# An antibody Fv against a helical surface of a DUF3718 protein

The target was a DUF3718 domain-containing protein from Gammaproteobacteria: MKPLNLCFVILFFSLPIMANEFSQANKLSKTPGFDKIKLTYEKCVLTKGVRFAKVSTLSETIKFAPLACKRELLAIRKFFLHSAFKQAVIIELVDSIRAGVEIDLINTVYKERLKYVK

The starting binder was an antibody Fv: VH: EVQLVESGGALVQPGRSLRLSCAASGFTNGIAYSHWVRQAPGKGLEWVSGIFENVGFAGYADSVKGRFTISRDNAKNSLYLQVNSLRAEDTALYYCVKIGYEYDSPSVEVILEMYWGQGTLVTVSS VL: DIVMTQFPLSLPVTPGEPASISCRSSQSLLNIDGDNLLDWYLQKPGQSPQLLIYLASDRASGVPDRFSGSGSGTDFTLKISRVEAEDVGVYYCMQAYDDPTFGQGTRLEIK

Folding the sequences together gives this model.
């Protein structure tokens, strides 16, 4: 029996949604107007991360720096208002962006905390 | 000044095809999304199709899936709706709708701008 | 499809008086971020529709503050605090949670 090819995998709701969302997220991040919205969120999270790392635990910093930037994350979601995307797809796109920024936050916080090790 | 001008509507028999066009001019903001919305005579509004301009992802209402195709030409700044296998219930005024945004960095606000054309009439009659 | 139901379908009002239009959806329009994905549109006689309210309560650019939207989940209301002659037309709610669908429309008339 032949294994399922990529076309059959794309026909399943969860997997085709994930594959299509990932490809479109790459195109989306290159859209000039969207870059500014995304950059504002990134800068907010990383700036808060550096500041919180000076006075908080690693766990607290990673948790609370993104929460301090909720307005900036909501601006990203507002960009998708009246798109042709279904809510499930928009949720996955925004979550992918948030997760990527949080990875950058983790790296930045570790670099900053190394400055305070006695 | 922002202008959306639809064209391509006509009187046609059932089963025929048309290509509706929407020409856009005067935009100072980038256009993110475009839609076709129709209104049957004396009736309410019905969304037909939408497209994410820069990504090319398209959506369709169930009533037109497989018969209608939305597309765009970036070089001409034009939106199209290919309407195939037309039925009497497709008789409507077809509006082009374009959605842009303005981002105010100091306030962290996305301001939605929505523009509608005047419509192009499709009449499907025996 | 999400069914949008408006009431009343016809609304005669006296100028200067308030008006209220209700919209009910067949499922919740509240997304995970706490936004209600509901728009209100006005189509004046002989004109194309125009956006009045989005996200249930946010006024679009240039819309007078006498228009306000409220509600959450499945029940939404558009209010006009003092109706003016220019407010005559058909009002539509629309959900943007899934493939967009409109209510039947509410015809606001001056009596």
């Amino acid at each position: 029996m032949k294994p399922l090819n990529l076309c059959f995998v794309i026909l399943f709701f969860s997997l085709p949604i994930m594959a299509n969302e990932f490809s479109q997220a790459n195109k989306l991040s290159k859209t000039p107007g969207f870059d500014k919205i995304k950059l504002t969120y990134e800068k907010c999270v990383l700036t808060k991360g550096v500041r919180f790392a000076k006075v908080s635990t690693l766990s607290e910093t990673i948790k609370f720096a993104p929460l301090a930037c909720k307005r900036e994350l909501l601006a990203i979601r507002k960009f998708f208002l009246h798109s042709a995307f279904k809510q499930a797809v928009i949720i996955e796109l925004v979550d992918s962006i948030r997760a990527g920024v949080e990875i950058d936050l983790i790296n930045t916080v570790y670099k900053e905390r190394l400055k305070y090790v006695k | 000044e922002v202008q959306l001008v639809e064209s391509g509507g006509a009187l046609v028999q059932p089963g025929r095809s048309l290509r509706l066009s929407c020409a856009a001019s005067g935009f100072t903001n980038g256009i993110a999304y475009s839609h076709w919305v129709r209104q049957a005579p004396g009736k309410g509004l019905e969304w037909v199709s939408g497209i994410f301009e820069n990504v090319g992802f398209a959506g369709y209402a169930d009533s037109v899936k497989g018969r209608f195709t939305i597309s765009r030409d970036n070089a001409k700044n034009s939106l199209y709706l290919q309407v195939n296998s037309l039925r009497a219930e497709d008789t409507a005024l077809y509006y082009c709708v374009k959605i842009g945004y303005e981002y105010d960095s100091p306030s962290v606000e996305v301001i939605l701008e929505m523009y509608w054309g005047q419509g192009t009439l499709v009449t499907v009659s025996s | 499809d999400i069914v949008m139901t408006q009431f009343p379908l016809s609304l005669p009002v006296t100028p200067g008086e308030p008006a209220s239009i209700s919209c009910r959806s067949s499922q919740s329009l509240l997304n995970i971020d706490g936004d209600n994905l509901l728009d209100w549109y006005l189509q004046k006689p002989g004109q194309s529709p125009q956006l009045l309210i989005y996200l249930a309560s946010d006024r679009a650019s240039g819309v007078p503050d006498r228009f306000s939207g409220s509600g959450s989940g499945t029940d939404f209301t558009l209010k006009i605090s003092r109706v003016e002659a220019e407010d005559v037309g058909v009002y539509y709610c629309m959900q943007a949670y899934d493939d967009p669908t409109f209510g039947q429309g509410t015809r606001l008339e001056i009596k």

Binder residues are marked HC (heavy chain) or LC (light chain), and unmarked residues belong to the target. Numbering is sequential along each chain. All structures and binding effects came from computation rather than experiment.

The site centred on a helix carrying K78, F79, F80 and L81, and on the following loop, H82 to K86. The heavy chain also reached the stretch from Q24 to T40, while the light chain met R77, Q87 and I91. Each mutant was made from and compared with the parent, the best design up to that point.

## The surface around F79 and H82

The first swap, HC Y33H, replaced a tyrosine that hydrogen-bonded to the F79 backbone and lay against F79, F80, H82 and S83. It was predicted to boost binding, and the mutant became the parent. Histidine kept the hydrogen bond and the packing with H82 and S83, while HC Y101 gained a bond to the P32 backbone and the HC V110 backbone gained one to K78. The smaller ring may have let CDR-H3 settle closer.

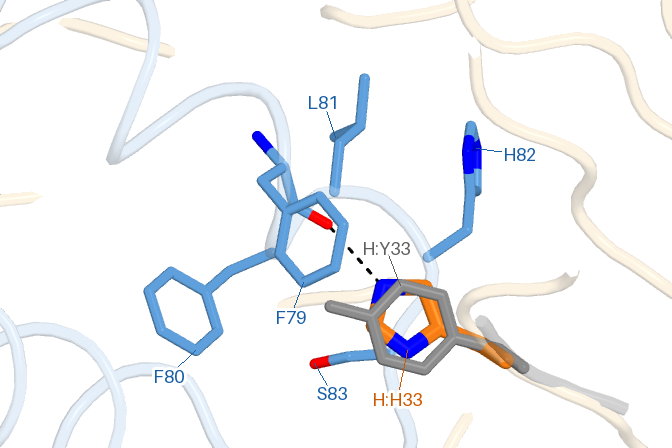
HC Y33H beside F79, H82 and S83, with the old side chain gray, the new one orange and target residues blue. Here and below, any dashes link polar atoms that lie close in one sampled model; a bond that most other predictions lack is treated as absent in the text.

HC V110F enlarged a valine touching I37, A75 and K78, while LC D98Q neutralized a salt-bridge partner of K86. Predicted affinity was essentially unchanged, so the parent stayed. Phenylalanine reached F79 but lost the backbone bond to K78, and glutamine made no lasting contact. Gains and losses may have cancelled.

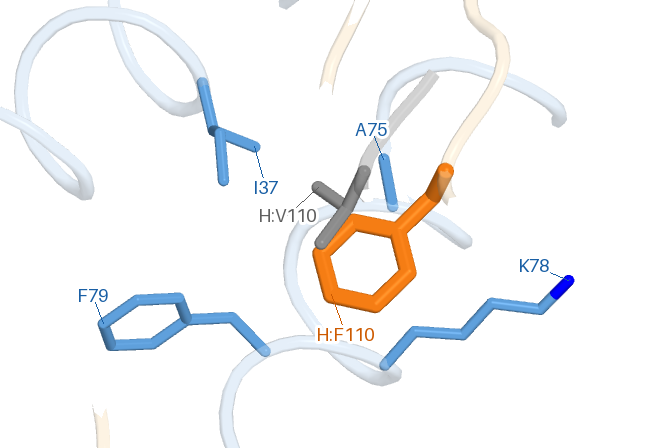
HC V110F among I37, A75, K78 and F79.

The next mutant combined HC H33S, HC Y103K and LC Y54E. Besides the histidine at F79, it replaced a heavy-chain tyrosine touching K36, I37 and T40, and a light-chain tyrosine against L81 and H82. Together the swaps were expected to reduce affinity sharply. No reliable binding arrangement emerged, perhaps because three rings' worth of packing had gone at once.

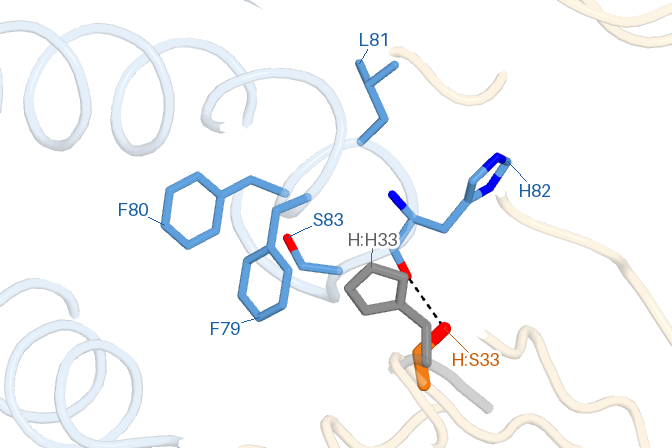
HC H33S near F79, H82 and S83.

HC H33N changed only the histidine that bonded to the F79 backbone and rested on H82 and S83. This swap was predicted to diminish binding greatly, and the complex could not be modelled with confidence. Asparagine can also donate a hydrogen bond, so the position probably needed the flat ring that histidine and tyrosine share.

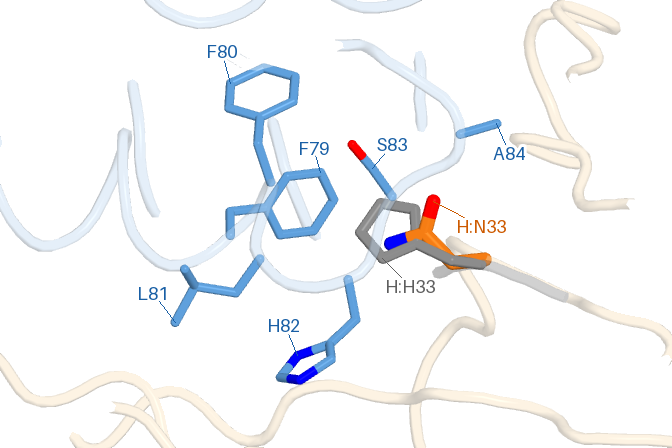
HC H33N beside the target stretch from F79 to A84.

## The flanks at A84, Q87 and P32

HC I51S altered a residue that only grazed A84, and LC L37K put a charge where leucine had leaned on Q87. The pair was expected to reduce affinity severely. With no dependable model, contacts could not explain why, although either swap might have disturbed hydrophobic packing that supported the binding loops.

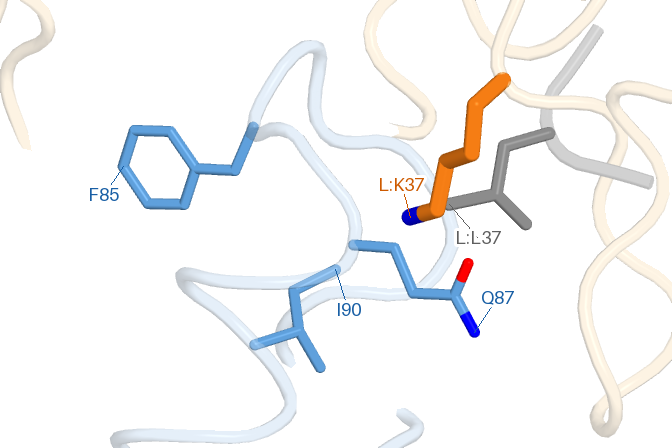
LC L37K near F85, Q87 and I90.

HC N54P, HC Y103H and LC I32V came together. The asparagine had touched T31, the tyrosine K36, I37 and T40, and the isoleucine I91. Predicted binding was greatly diminished, and the Fv's placement became uncertain. Proline may have distorted CDR-H2, but its effect was not isolated.

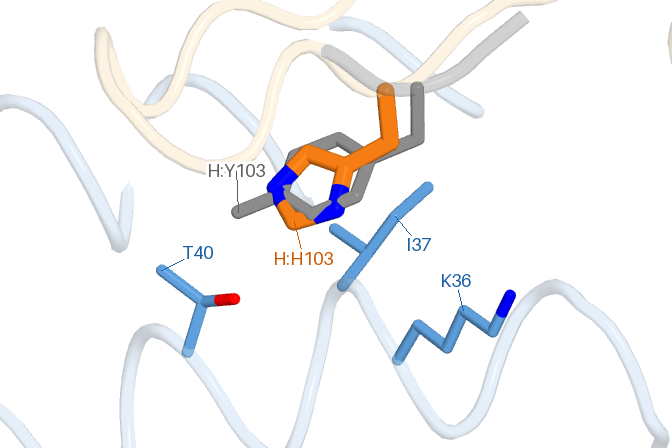
HC Y103H beside K36, I37 and T40.

Another mutant carried HC H35V, HC F57T and HC Y101L. The histidine had bonded to the H82 backbone, the phenylalanine had met Q24 and F85, and the tyrosine had bonded to the P32 backbone while touching G33 and F79. These swaps were expected to reduce affinity steeply. No trustworthy complex resulted, plausibly because valine and leucine side chains cannot hydrogen-bond and all three rings were gone.

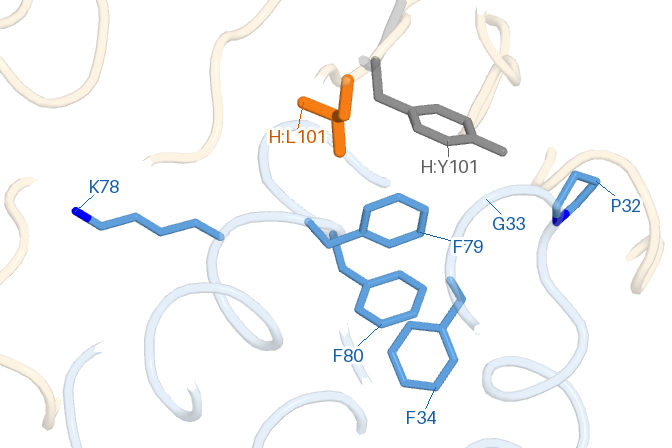
HC Y101L near P32, G33 and F79.

HC I31V trimmed a residue with no persistent target contact. It was predicted to leave binding about the same and was not kept. Valine also stayed clear of the target, which probably explained the tolerance.

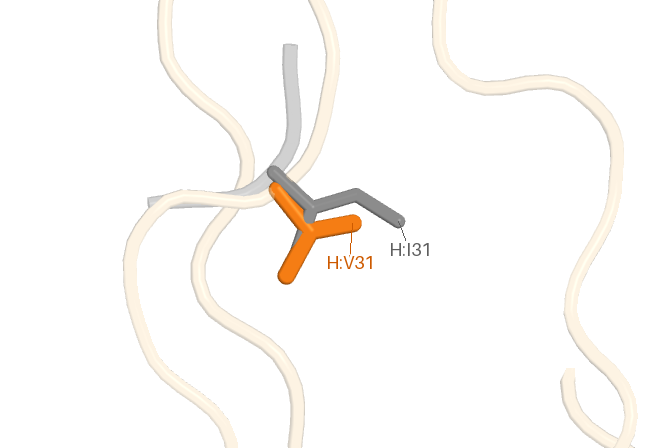
HC I31V, with no target residue close enough to draw.

HC Y101S, made alone, replaced the tyrosine spanning P32, G33 and F79. Expected affinity was much reduced, and no convincing bound structure was found. Serine retained a hydroxyl but presumably lacked the reach and ring surface to bridge the two target segments, a reading consistent with the earlier leucine mutant.

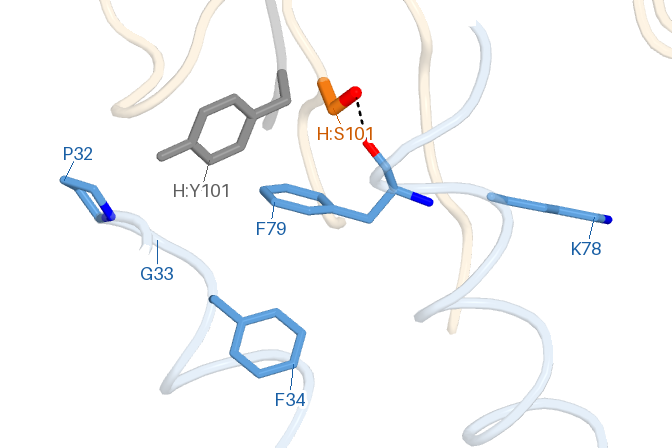
HC Y101S near P32, G33, K78 and F79.

HC F57H exchanged the ring lying against Q24 and F85 for a polar one. The swap was expected to enhance affinity and was carried forward. Histidine left Q24, packed against A84 and F85, and hydrogen-bonded to the A84 backbone, while HC Y101 moved its bond to the K78 backbone. A ring that could both pack and bond probably suited this loop, whereas the earlier threonine had offered no ring.

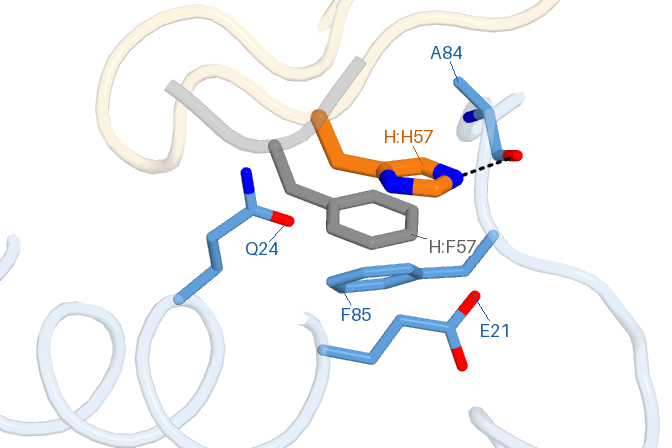
HC F57H beside Q24, A84 and F85.

## The arginine-bearing helices

HC Y103V shortened the tyrosine that touched K36 and I37 and bonded to T40, while LC D33E lengthened the acid paired with R77. This combination was predicted to boost binding and became the parent. Valine held only I37. Glutamate still touched R77 but formed its salt bridge with R98, despite approaching the like-charged D95. Its longer reach may have helped, though neither swap was tested alone.

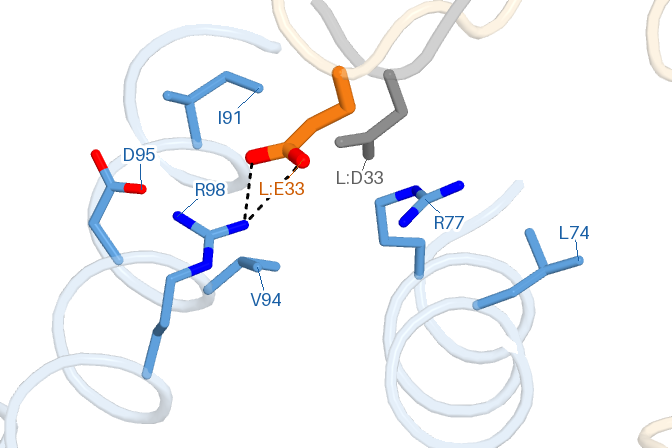
LC D33E among R77, D95 and R98.

HC S107Y replaced a serine whose backbone bonded to R71, and LC L37A cut back the leucine against Q87. The mutant was predicted to have greatly diminished binding. Neither new residue held a steady contact, and CDR-H2 lost contacts with K27 and K30. Alanine was probably too short for Q87, and tyrosine may have displaced the CDR-H3 backbone.

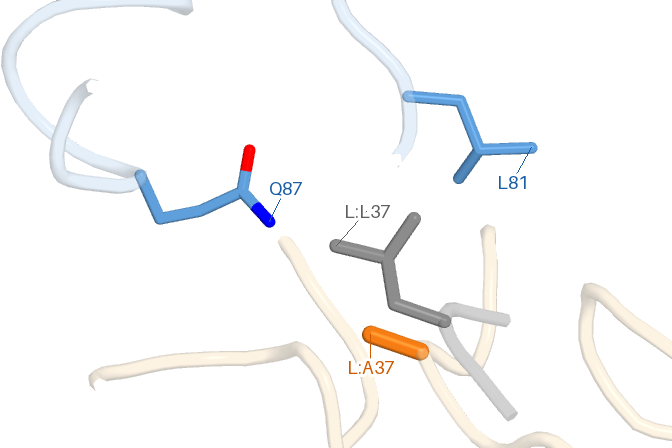
LC L37A near L81 and Q87.

## The margins of the H82 and T31 loops

HC G50L added bulk where glycine had just brushed A84. With it, LC Y54G removed a ring from L81, and LC D98N removed a charge paired with K86. The trio was expected to reduce affinity heavily and gave no credible bound model. Crowding near A84 or lost packing at L81 seemed likelier causes than the charge, since an earlier mutant had tolerated LC D98Q.

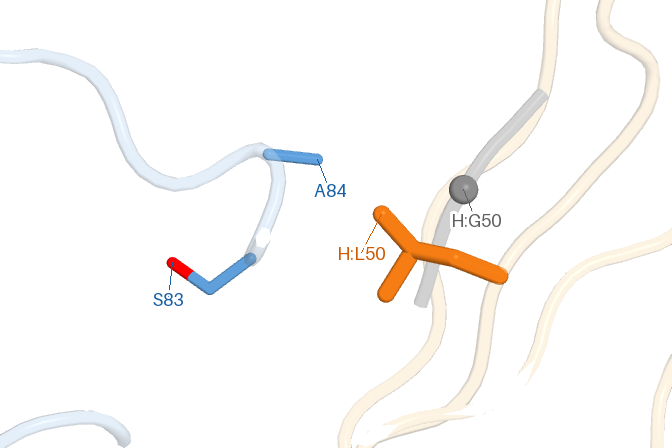
HC G50L beside S83 and A84.

HC A32H and LC A96L enlarged alanines that scarcely reached T31 and H82, respectively, while HC N54S shortened an asparagine that touched T31 and bonded to the K30 backbone. The three were expected to enhance affinity and were kept. Histidine packed against T31, P32 and F79 and bonded to the P32 backbone, serine bonded to T31, and leucine met L81 and H82. LC D58 also gained a salt bridge with K78. Filling spare space probably helped, although no single swap could be credited.

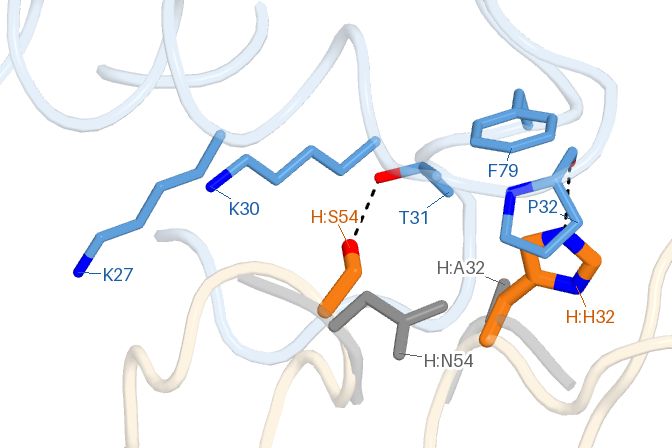
HC N54S and HC A32H near K30, T31, P32 and F79.

## The whole interface

The best design combined HC A32H, HC Y33H, HC N54S, HC F57H, HC Y103V, LC D33E and LC A96L, which together were predicted to boost binding greatly over the start in a confidently modelled complex.

Its sequence was: VH: EVQLVESGGALVQPGRSLRLSCAASGFTNGIHHSHWVRQAPGKGLEWVSGIFESVGHAGYADSVKGRFTISRDNAKNSLYLQVNSLRAEDTALYYCVKIGYEVDSPSVEVILEMYWGQGTLVTVSS VL: DIVMTQFPLSLPVTPGEPASISCRSSQSLLNIEGDNLLDWYLQKPGQSPQLLIYLASDRASGVPDRFSGSGSGTDFTLKISRVEAEDVGVYYCMQLYDDPTFGQGTRLEIK

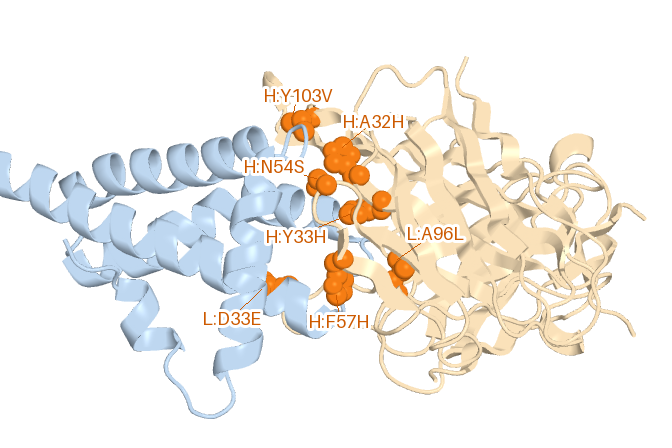
The final complex, with the target pale blue, the binder pale orange and side chains that differ from the start as orange spheres.

The predictions favored rings able to pack while hydrogen-bonding to the target backbone between K78 and A84. Single swaps supported histidine at HC 33 and HC 57 and tyrosine at HC 101, although HC H57 kept only its packing in the final model. HC H35 bonded to the same stretch. Combined swaps gave less direct support to histidine at HC 32, serine at HC 54, valine at HC 103 and leucine at LC 96. The favored light chain set hydrophobic side chains against L81 and acids, including LC E33, against R77, K78, K86 and R98.

The predictions argued most clearly against small polar replacements for the rings at HC 33 and HC 101. With less certainty, they also disfavored giving up LC L37 or LC Y54 and adding bulk at HC 50 or HC 107.